The target is a winged helix-turn-helix transcriptional regulator.

Target sequence: MLPADPAPQALPSHAGAPASALAPASLPEAEPGAASASAGQLEQARSRSPLLVRPGFLIRRLHQIHTALFLEETQEFGITPVQYSLMTALARRGEMDQISIAREVGLERTTVAEVLTRLHARGLVTRRADPHDRRVRLVKLARAGRSLVKKMAPAVQRAHDRTLEPLPPAERDEVMLKLIRLVEANNDAGAVQFRL

Starting minibinder sequence: SRKAMRYYAEDAQDMFRFFHRLLLAAREARRRSGNFSRRDRVRLFSAGENVYEEARAIADFLRRAYRYRPPGLARFNREHREFLRLFR

This is the structural model for those sequences.
């Protein structure tokens, strides 16, 4: 989940139609002199499929692709993307309560609790009660968890690189910066605010 | 490895169970209110769909990498369809 905030929030109406060819296939081809080159490229994409000009679809599809590449590159470790993101947050920030962890990774608190229980069972995190409020659980990365994050880093980097590899190198940074800008500007719209 | 496969299988099954709890919470929230409050709609739908996408990715990976189908996958898919209907 760390690679992207939640999948598109639009309620899928139901399995219905394949991307209906009815609407986009009927659109006239853009006039070259009436639109920028980018607008023409988007119109051609729309004629192949109207989903290709929907940000929500593109974001969900890229998340699926990245998750698959992450699992492929890191399969020897038995760690999911969400588990990795929680561990790296703890590695960076140190000991945190569960609410702070949820904000750090942009996940709902009960999801974080479930993931932490799994990591604890594997000895990758430790938990203790906050001495100032015993209802609060403080979590930190165990030594084995720190070692595992460090060991995984090259494989995780390969997954990140493969996700962007189809783009020319100069465009890879540009895409990342635009994604960051969108996440930061729209952070309050998310169900759980990501800590900026 | 076989150890990694077992971790992924356990993770998938935990996510199936967690999704079931989110479905029950969504049913209860709708029963109490007749419809979702704006806050409950956003919170429950987002959590449910996030868990669903993660669990599907792990289940698909188990099938491809290990030719393994975690128990409960069919029920999980049926429950997701019900979950979507609650938010129509």
């Amino acid at each position: 989940m760390l690679p992207a905030d939640p999948a598109p929030q639009a309620l899928p109406s139901h399995a219905g139609a394949p991307a209906s060819a009815l609407a986009p296939a009927s659109l006239p081809e853009a006039e070259p002199g009436a639109a920028s080159a980018s607008a023409g490229q988007l119109e051609q994409a729309r004629s192949r499929s109207p989903l290709l000009v929907r940000p929500g679809f593109l974001i969900r599809r890229l998340h699926q692709i990245h998750t698959a590449l992450f699992l492929e590159e890191t399969q020897e470790f038995g760690i999911t993307p969400v588990q990795y993101s929680l561990m790296t947050a703890l590695a960076r920030r140190g000991e945190m309560d569960q609410i702070s962890i949820a904000r750090e990774v942009g996940l709902e608190r009960t999801t974080v609790a479930e993931v932490l229980t799994r990591l604890h069972a594997r000895g990758l995190v430790t938990r203790r009660a906050d001495p100032h409020d015993r209802r609060v659980r403080l979590v930190k990365l165990a030594r084995a968890g720190r070692s595992l994050v460090k060991k995984m880093a090259p494989a995780v980097q390969r997954a990140h690189d493969r996700t962007l590899e189809p783009l020319p190198p100069a465009e890879r940074d540009e895409v990342m910066l635009k994604l960051i800008r969108l996440v930061e500007a729209n952070n309050d719209a998310g169900a759980v605010q990501f800590r900026l | 490895s076989r150890k990694a496969m077992r971790y992924y299988a356990e993770d998938a099954q935990d996510m199936f169970r967690f999704f079931h709890r989110l479905l029950l919470a969504a049913r209860e929230a709708r029963r109490r209110s007749g419809n979702f409050s704006r806050r409950d709609r956003v919170r429950l739908f987002s959590a449910g769909e996030n868990v669903y996408e993660e669990a599907r990715a792990i289940a698909d990976f188990l099938r491809r990498a290990y030719r393994y189908r975690p128990p409960g996958l069919a029920r999980f898919n049926r429950e997701h369809r019900e979950f979507l209907r609650l938010f129509r």

All the structures and outcomes that follow came from computation, and none was measured in an experiment.

We begin with F45H, in the binder's second helix, which was predicted to leave binding about the same. F45 had rested against target A10 and L11, whereas histidine found no lasting partner. That hydrophobic contact apparently counted for little, and the starting design remained the running best.

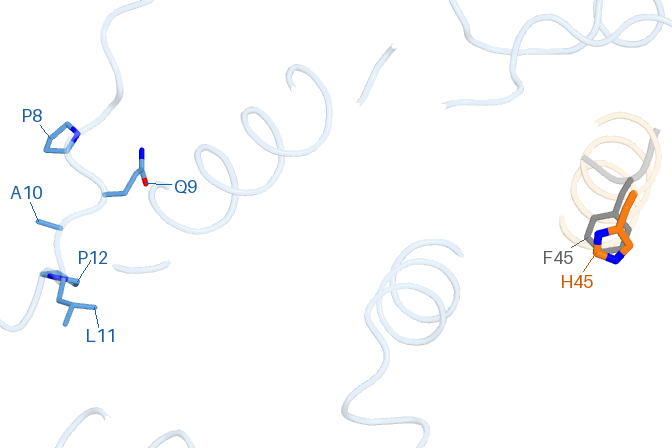
F45H beside target A10 and L11, with the old side chain gray, the new one orange and target residues blue. In every panel, a dashed line is a polar contact in that particular model; the text follows the consensus of the predictions, so the two can differ.

The next mutant paired Y7K with Y8W in the first helix and was predicted to diminish binding sharply. Binder Y7 had lain against target G78 and R122, while Y8 nestled among target L71, Q75, G78, I79 and T80 and hydrogen-bonded to the I79 backbone. The mutant could not be placed reliably. Perhaps this patch needed tyrosine's shape or hydroxyl, but we cannot say which substitution did the damage.

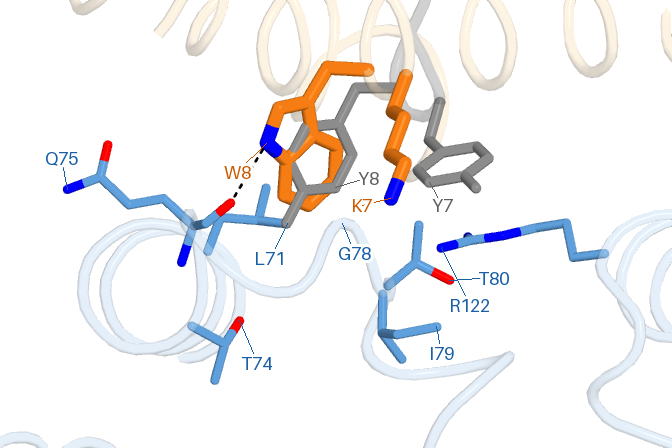
Y7K and Y8W with target L71, Q75, G78, I79 and R122.

E10P in the first helix, with F87G in the third, was also predicted to diminish binding greatly. Binder E10 had formed a salt bridge with target R118, and F87 had only grazed target L11. No trustworthy pose emerged. Proline and glycine both tend to destabilize helices, so the fold itself may have suffered.

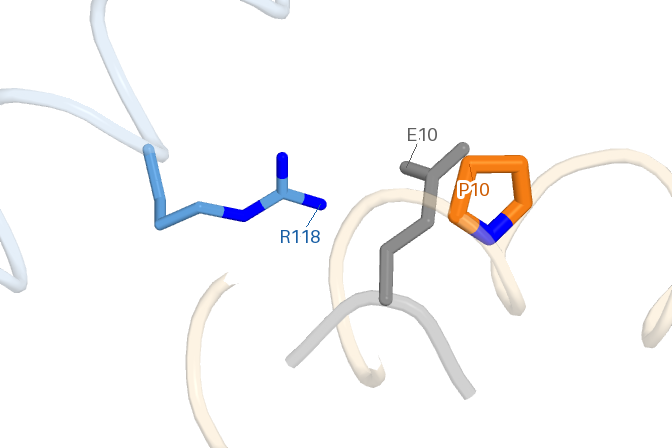
E10P near target R118, with the mutant laid onto the earlier design's pose.

For E54F with I58H, both in the second helix, the prediction was much diminished binding. Binder E54 had leaned on target V82, and I58 on target T80. The mutant's placement was uncertain, so it is only a guess that rings were too bulky here.

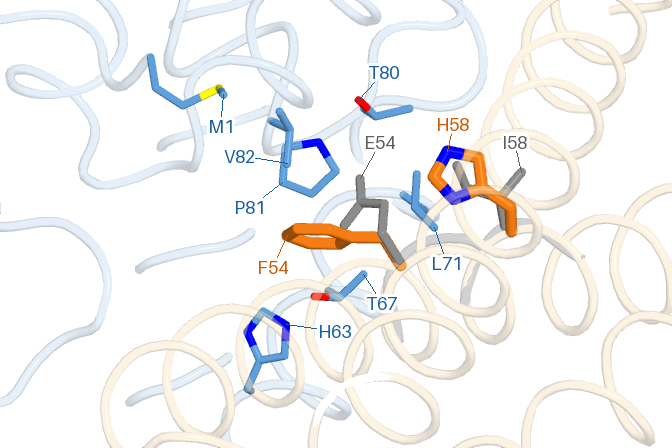
E54F and I58H with target T67, L71, T80 and V82.

F87M, in the third helix, made no appreciable difference to predicted binding. Methionine gave up the phenylalanine's glancing touch on target L11, again suggesting that this stretch of the target offered little.

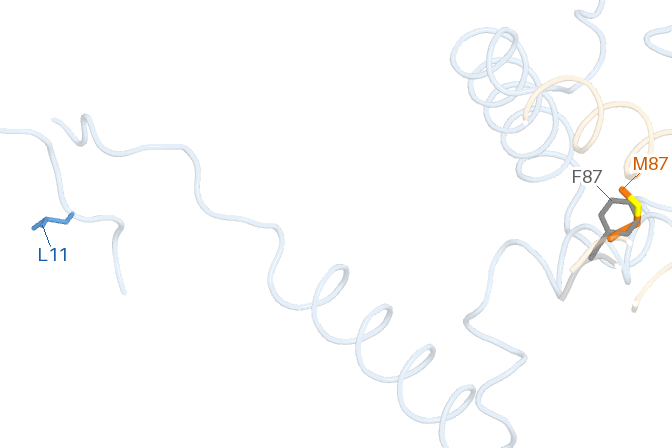
F87M near target L11.

Then came D11S in the first helix and I58V in the second, together predicted to boost binding greatly. Serine kept the aspartate's hydrogen bond to target Q83 but lost its salt bridge to target R118, and valine, like isoleucine, sat on target T80. The pose shifted, and binder E54 gained contact with target T80 and a hydrogen bond to the V82 backbone. Meanwhile, binder D14 stopped packing against target R118, and binder R17 brought a like charge near it. Smaller side chains may have let the helices settle more favorably, though neither substitution was tested alone. This mutant became the running best.

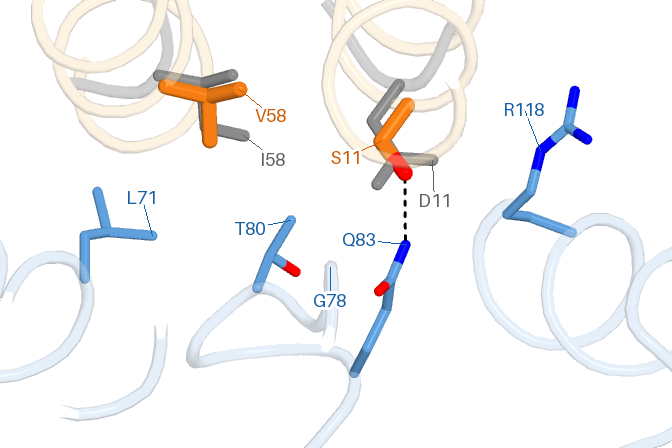
D11S and I58V with target T80, Q83 and R118.

On that background, S11H and F18Y in the first helix were predicted to diminish binding. Histidine kept the hydrogen bond to target Q83 and pressed against both it and T80. Tyrosine covered target T110, T111 and E114 as phenylalanine had, adding hydrogen bonds to the threonines. But the pose moved, and binder E54 lost its packing on target T80 and its bond to the V82 backbone. Those losses plausibly outweighed the local gains.

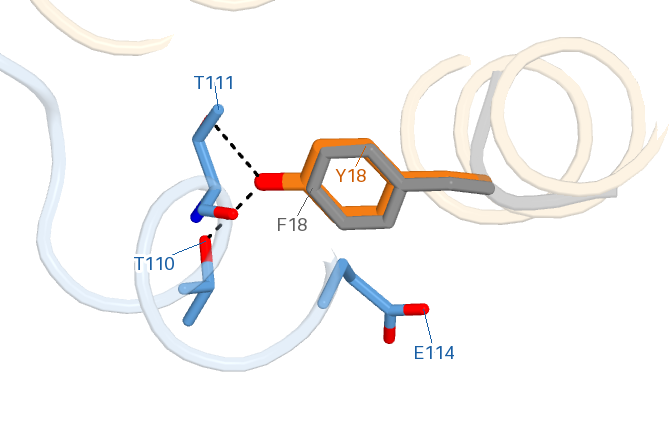
F18Y with target T110, T111 and E114.

E10N in the first helix and R41F in the second left predicted binding steady. Asparagine merely brushed target R118, where glutamate had made a salt bridge, and neither residue at binder position 41 engaged the target consistently. The bridge therefore looked dispensable, and its loss probably did not explain the earlier proline mutant.

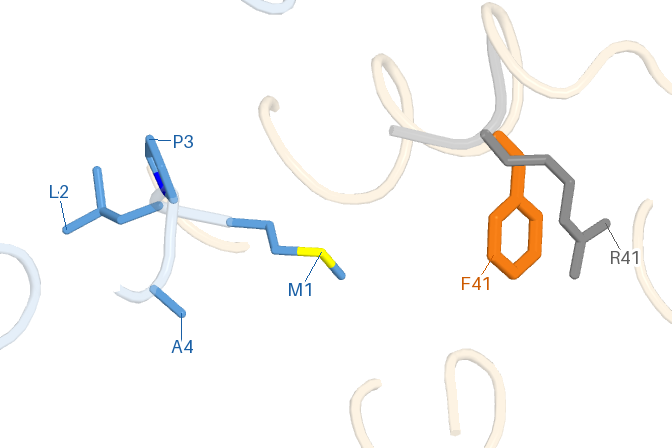
R41F with target M1, L2, P3 and A4.

V42R, alone in the second helix, was predicted to boost binding. Valine had scarcely reached target A191, whereas arginine lay against it and hydrogen-bonded to the backbone of target A189. A long hydrogen-bond donor seemed well suited to reaching that backbone. The substitution joined D11S and I58V in the running best.

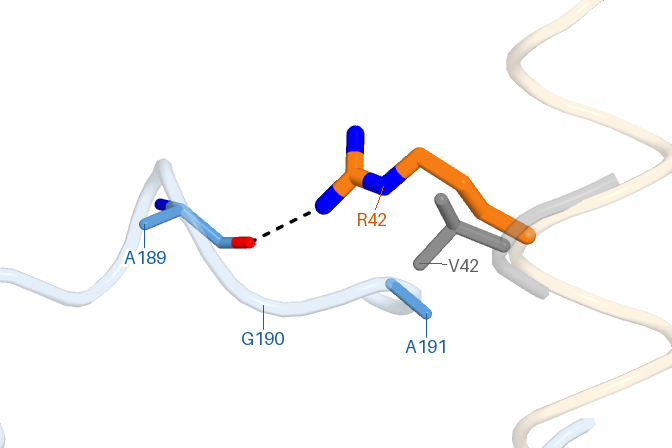
V42R with target A189, G190 and A191.

Next door, R43S left predicted binding essentially unchanged. Binder R43 had contacted target A191 and V192 and bonded to the A191 backbone, while serine only skimmed target E108. The contacts did not explain why that loss was tolerated, and the running best kept its arginine.

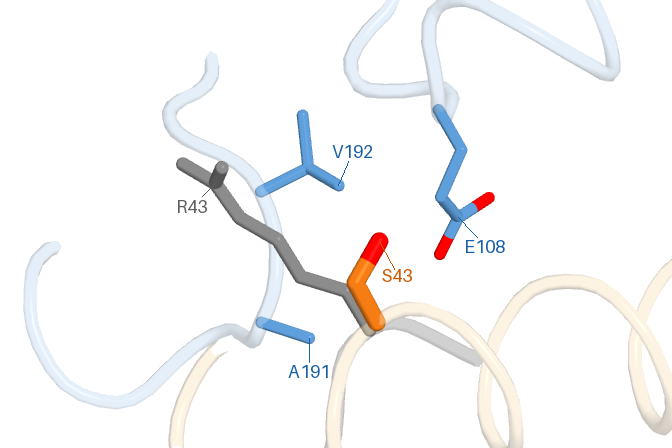
R43S with target E108, A191 and V192.

The second-helix pair E54V and Y66T was predicted to diminish binding severely. Binder E54 had hydrogen-bonded to target T80 and the V82 backbone and packed against both residues. Valine retained only the V82 packing, and threonine lost Y66's faint touch on target Q75. Binder R42 also lost its bond to target A189, although binder M5 and V58 picked up target Q75 and L71, respectively. Losing glutamate's hydrogen bonds seemed the likeliest cause, but the pairing left that unproven.

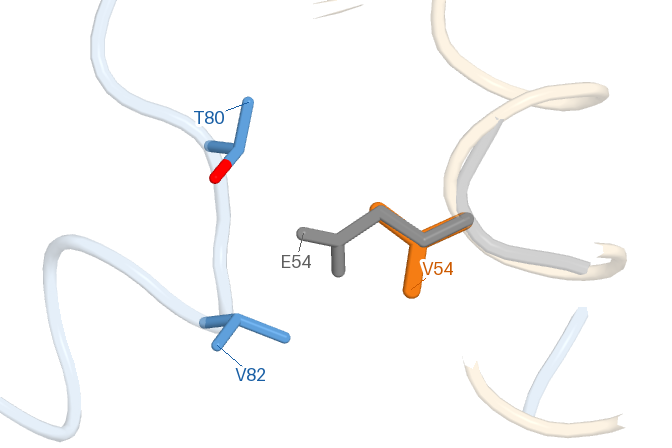
E54V with target T80 and V82, with the old binder laid onto the new pose.

With F76L, in the third helix, binding was expected to stay much as it was. Neither phenylalanine nor leucine made persistent contact with the target, so this hydrophobic swap presumably left the interface alone.

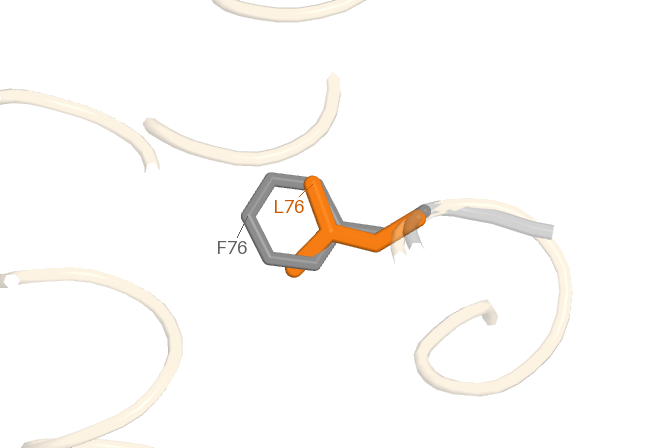
F76L, with no target residue close enough to be drawn.

Combining F18I in the first helix with R42E in the second was predicted to diminish binding. Isoleucine still touched target E114 but lost the ring's contacts with T110 and T111. Glutamate, lacking arginine's donor groups, lost the bond to target A189 and hardly met A191. Elsewhere, binder E10 gained packing on target R118, and binder E54 lost its packing on target T80. Either substitution could have been responsible.

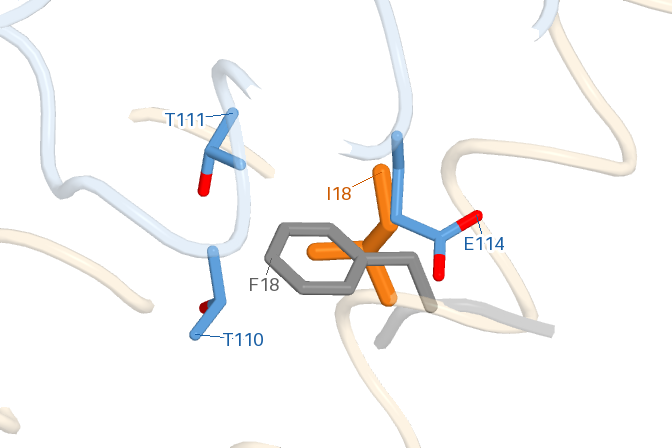
F18I with target T110, T111 and E114.

R43S returned alongside R64K, also in the second helix, with little effect on predicted binding. Serine traded arginine's hold on target A191 and V192 for light touches on E108 and A191, and binder position 64 had no stable partner before or after. Once more, R43 appeared optional.

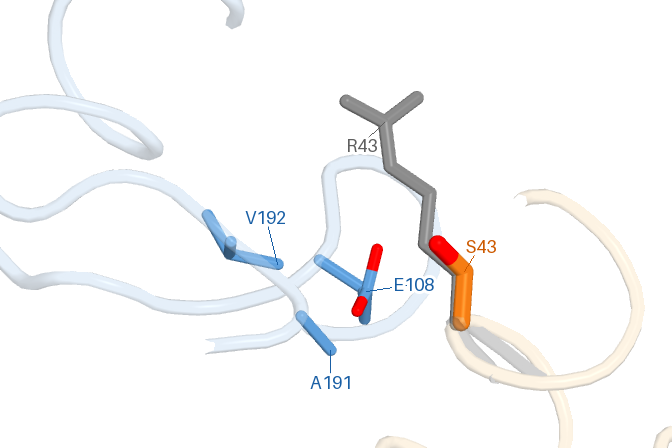
R43S near target E108, A191 and V192.

R64K with F76L was predicted neither to boost nor to diminish binding noticeably. Neither position held on to the target in either form. Binder R42 lost its packing on target A191, hinting that its backbone hydrogen bond was the more useful contact. The running best stood.

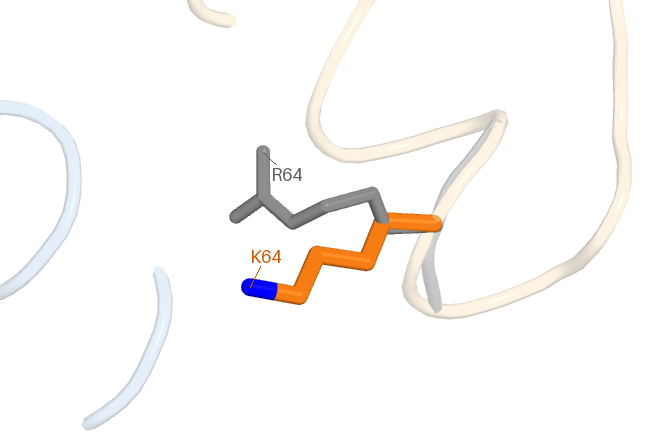
R64K, with no target residue near enough to be shown.

A mutant carrying S11M and F18I, both in the first helix, was predicted to diminish binding steeply. Methionine gave up serine's hydrogen bond to target Q83 and instead lay across T80, Q83 and V115, while isoleucine again kept target E114 but lost T110 and T111. As the pose shifted, binder Y8 and E10 gained packing on target T80 and R118, respectively. However, binder A4 left target E76, and binder R42 and E54 lost their respective hydrogen bonds to target A189 and T80. Like histidine before it, methionine may have been too large for position 11, though both came with a change at 18.

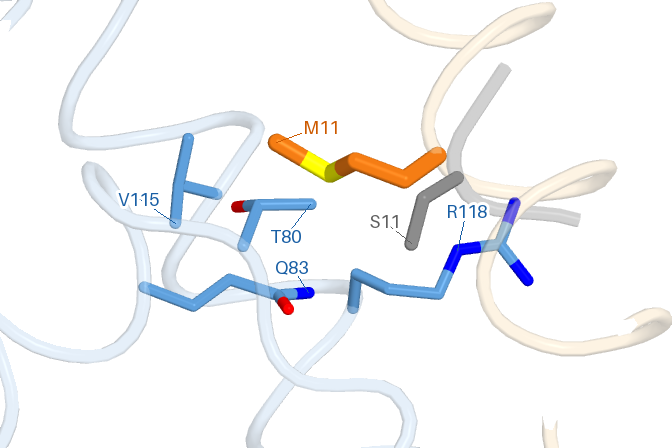
S11M with target T80, Q83, V115 and R118.

The best design overall thus carried D11S, I58V and V42R. It was predicted to bind far better than the start, and its interface was modelled with confidence.

Final sequence: SRKAMRYYAESAQDMFRFFHRLLLAAREARRRSGNFSRRDRRRLFSAGENVYEEARAVADFLRRAYRYRPPGLARFNREHREFLRLFR

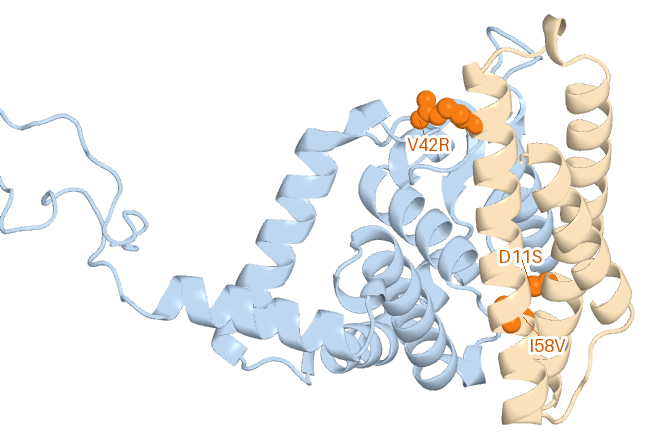
The whole final complex, with the target pale blue, the binder pale orange and the side chains from D11S, I58V and V42R as orange spheres.

So what did this target want from a binder? On the first helix, the predictions favored tyrosines at 7 and 8 against the target loop around G78, a small hydrogen-bonding serine at 11 facing target Q83, and phenylalanine at 18 over target T110, T111 and E114. Binder D14 and R21 made salt bridges to target R118 and E114, though neither was varied. On the second helix, the predictions favored glutamate at 54 bonding to target T80 and the V82 backbone, a compact valine at 58, and arginine at 42 reaching the backbone of target A189. Only that arginine's benefit was isolated, and the other preferences were inferred from paired substitutions.

Binder positions 10, 41, 43, 45, 64, 76 and 87 each tolerated some change. The predictions argued against helix-breaking residues, bulky side chains at 11, a ring at 58, and replacing the tyrosine pair, F18 or E54, and they gave no reliable reward for simply adding contacts.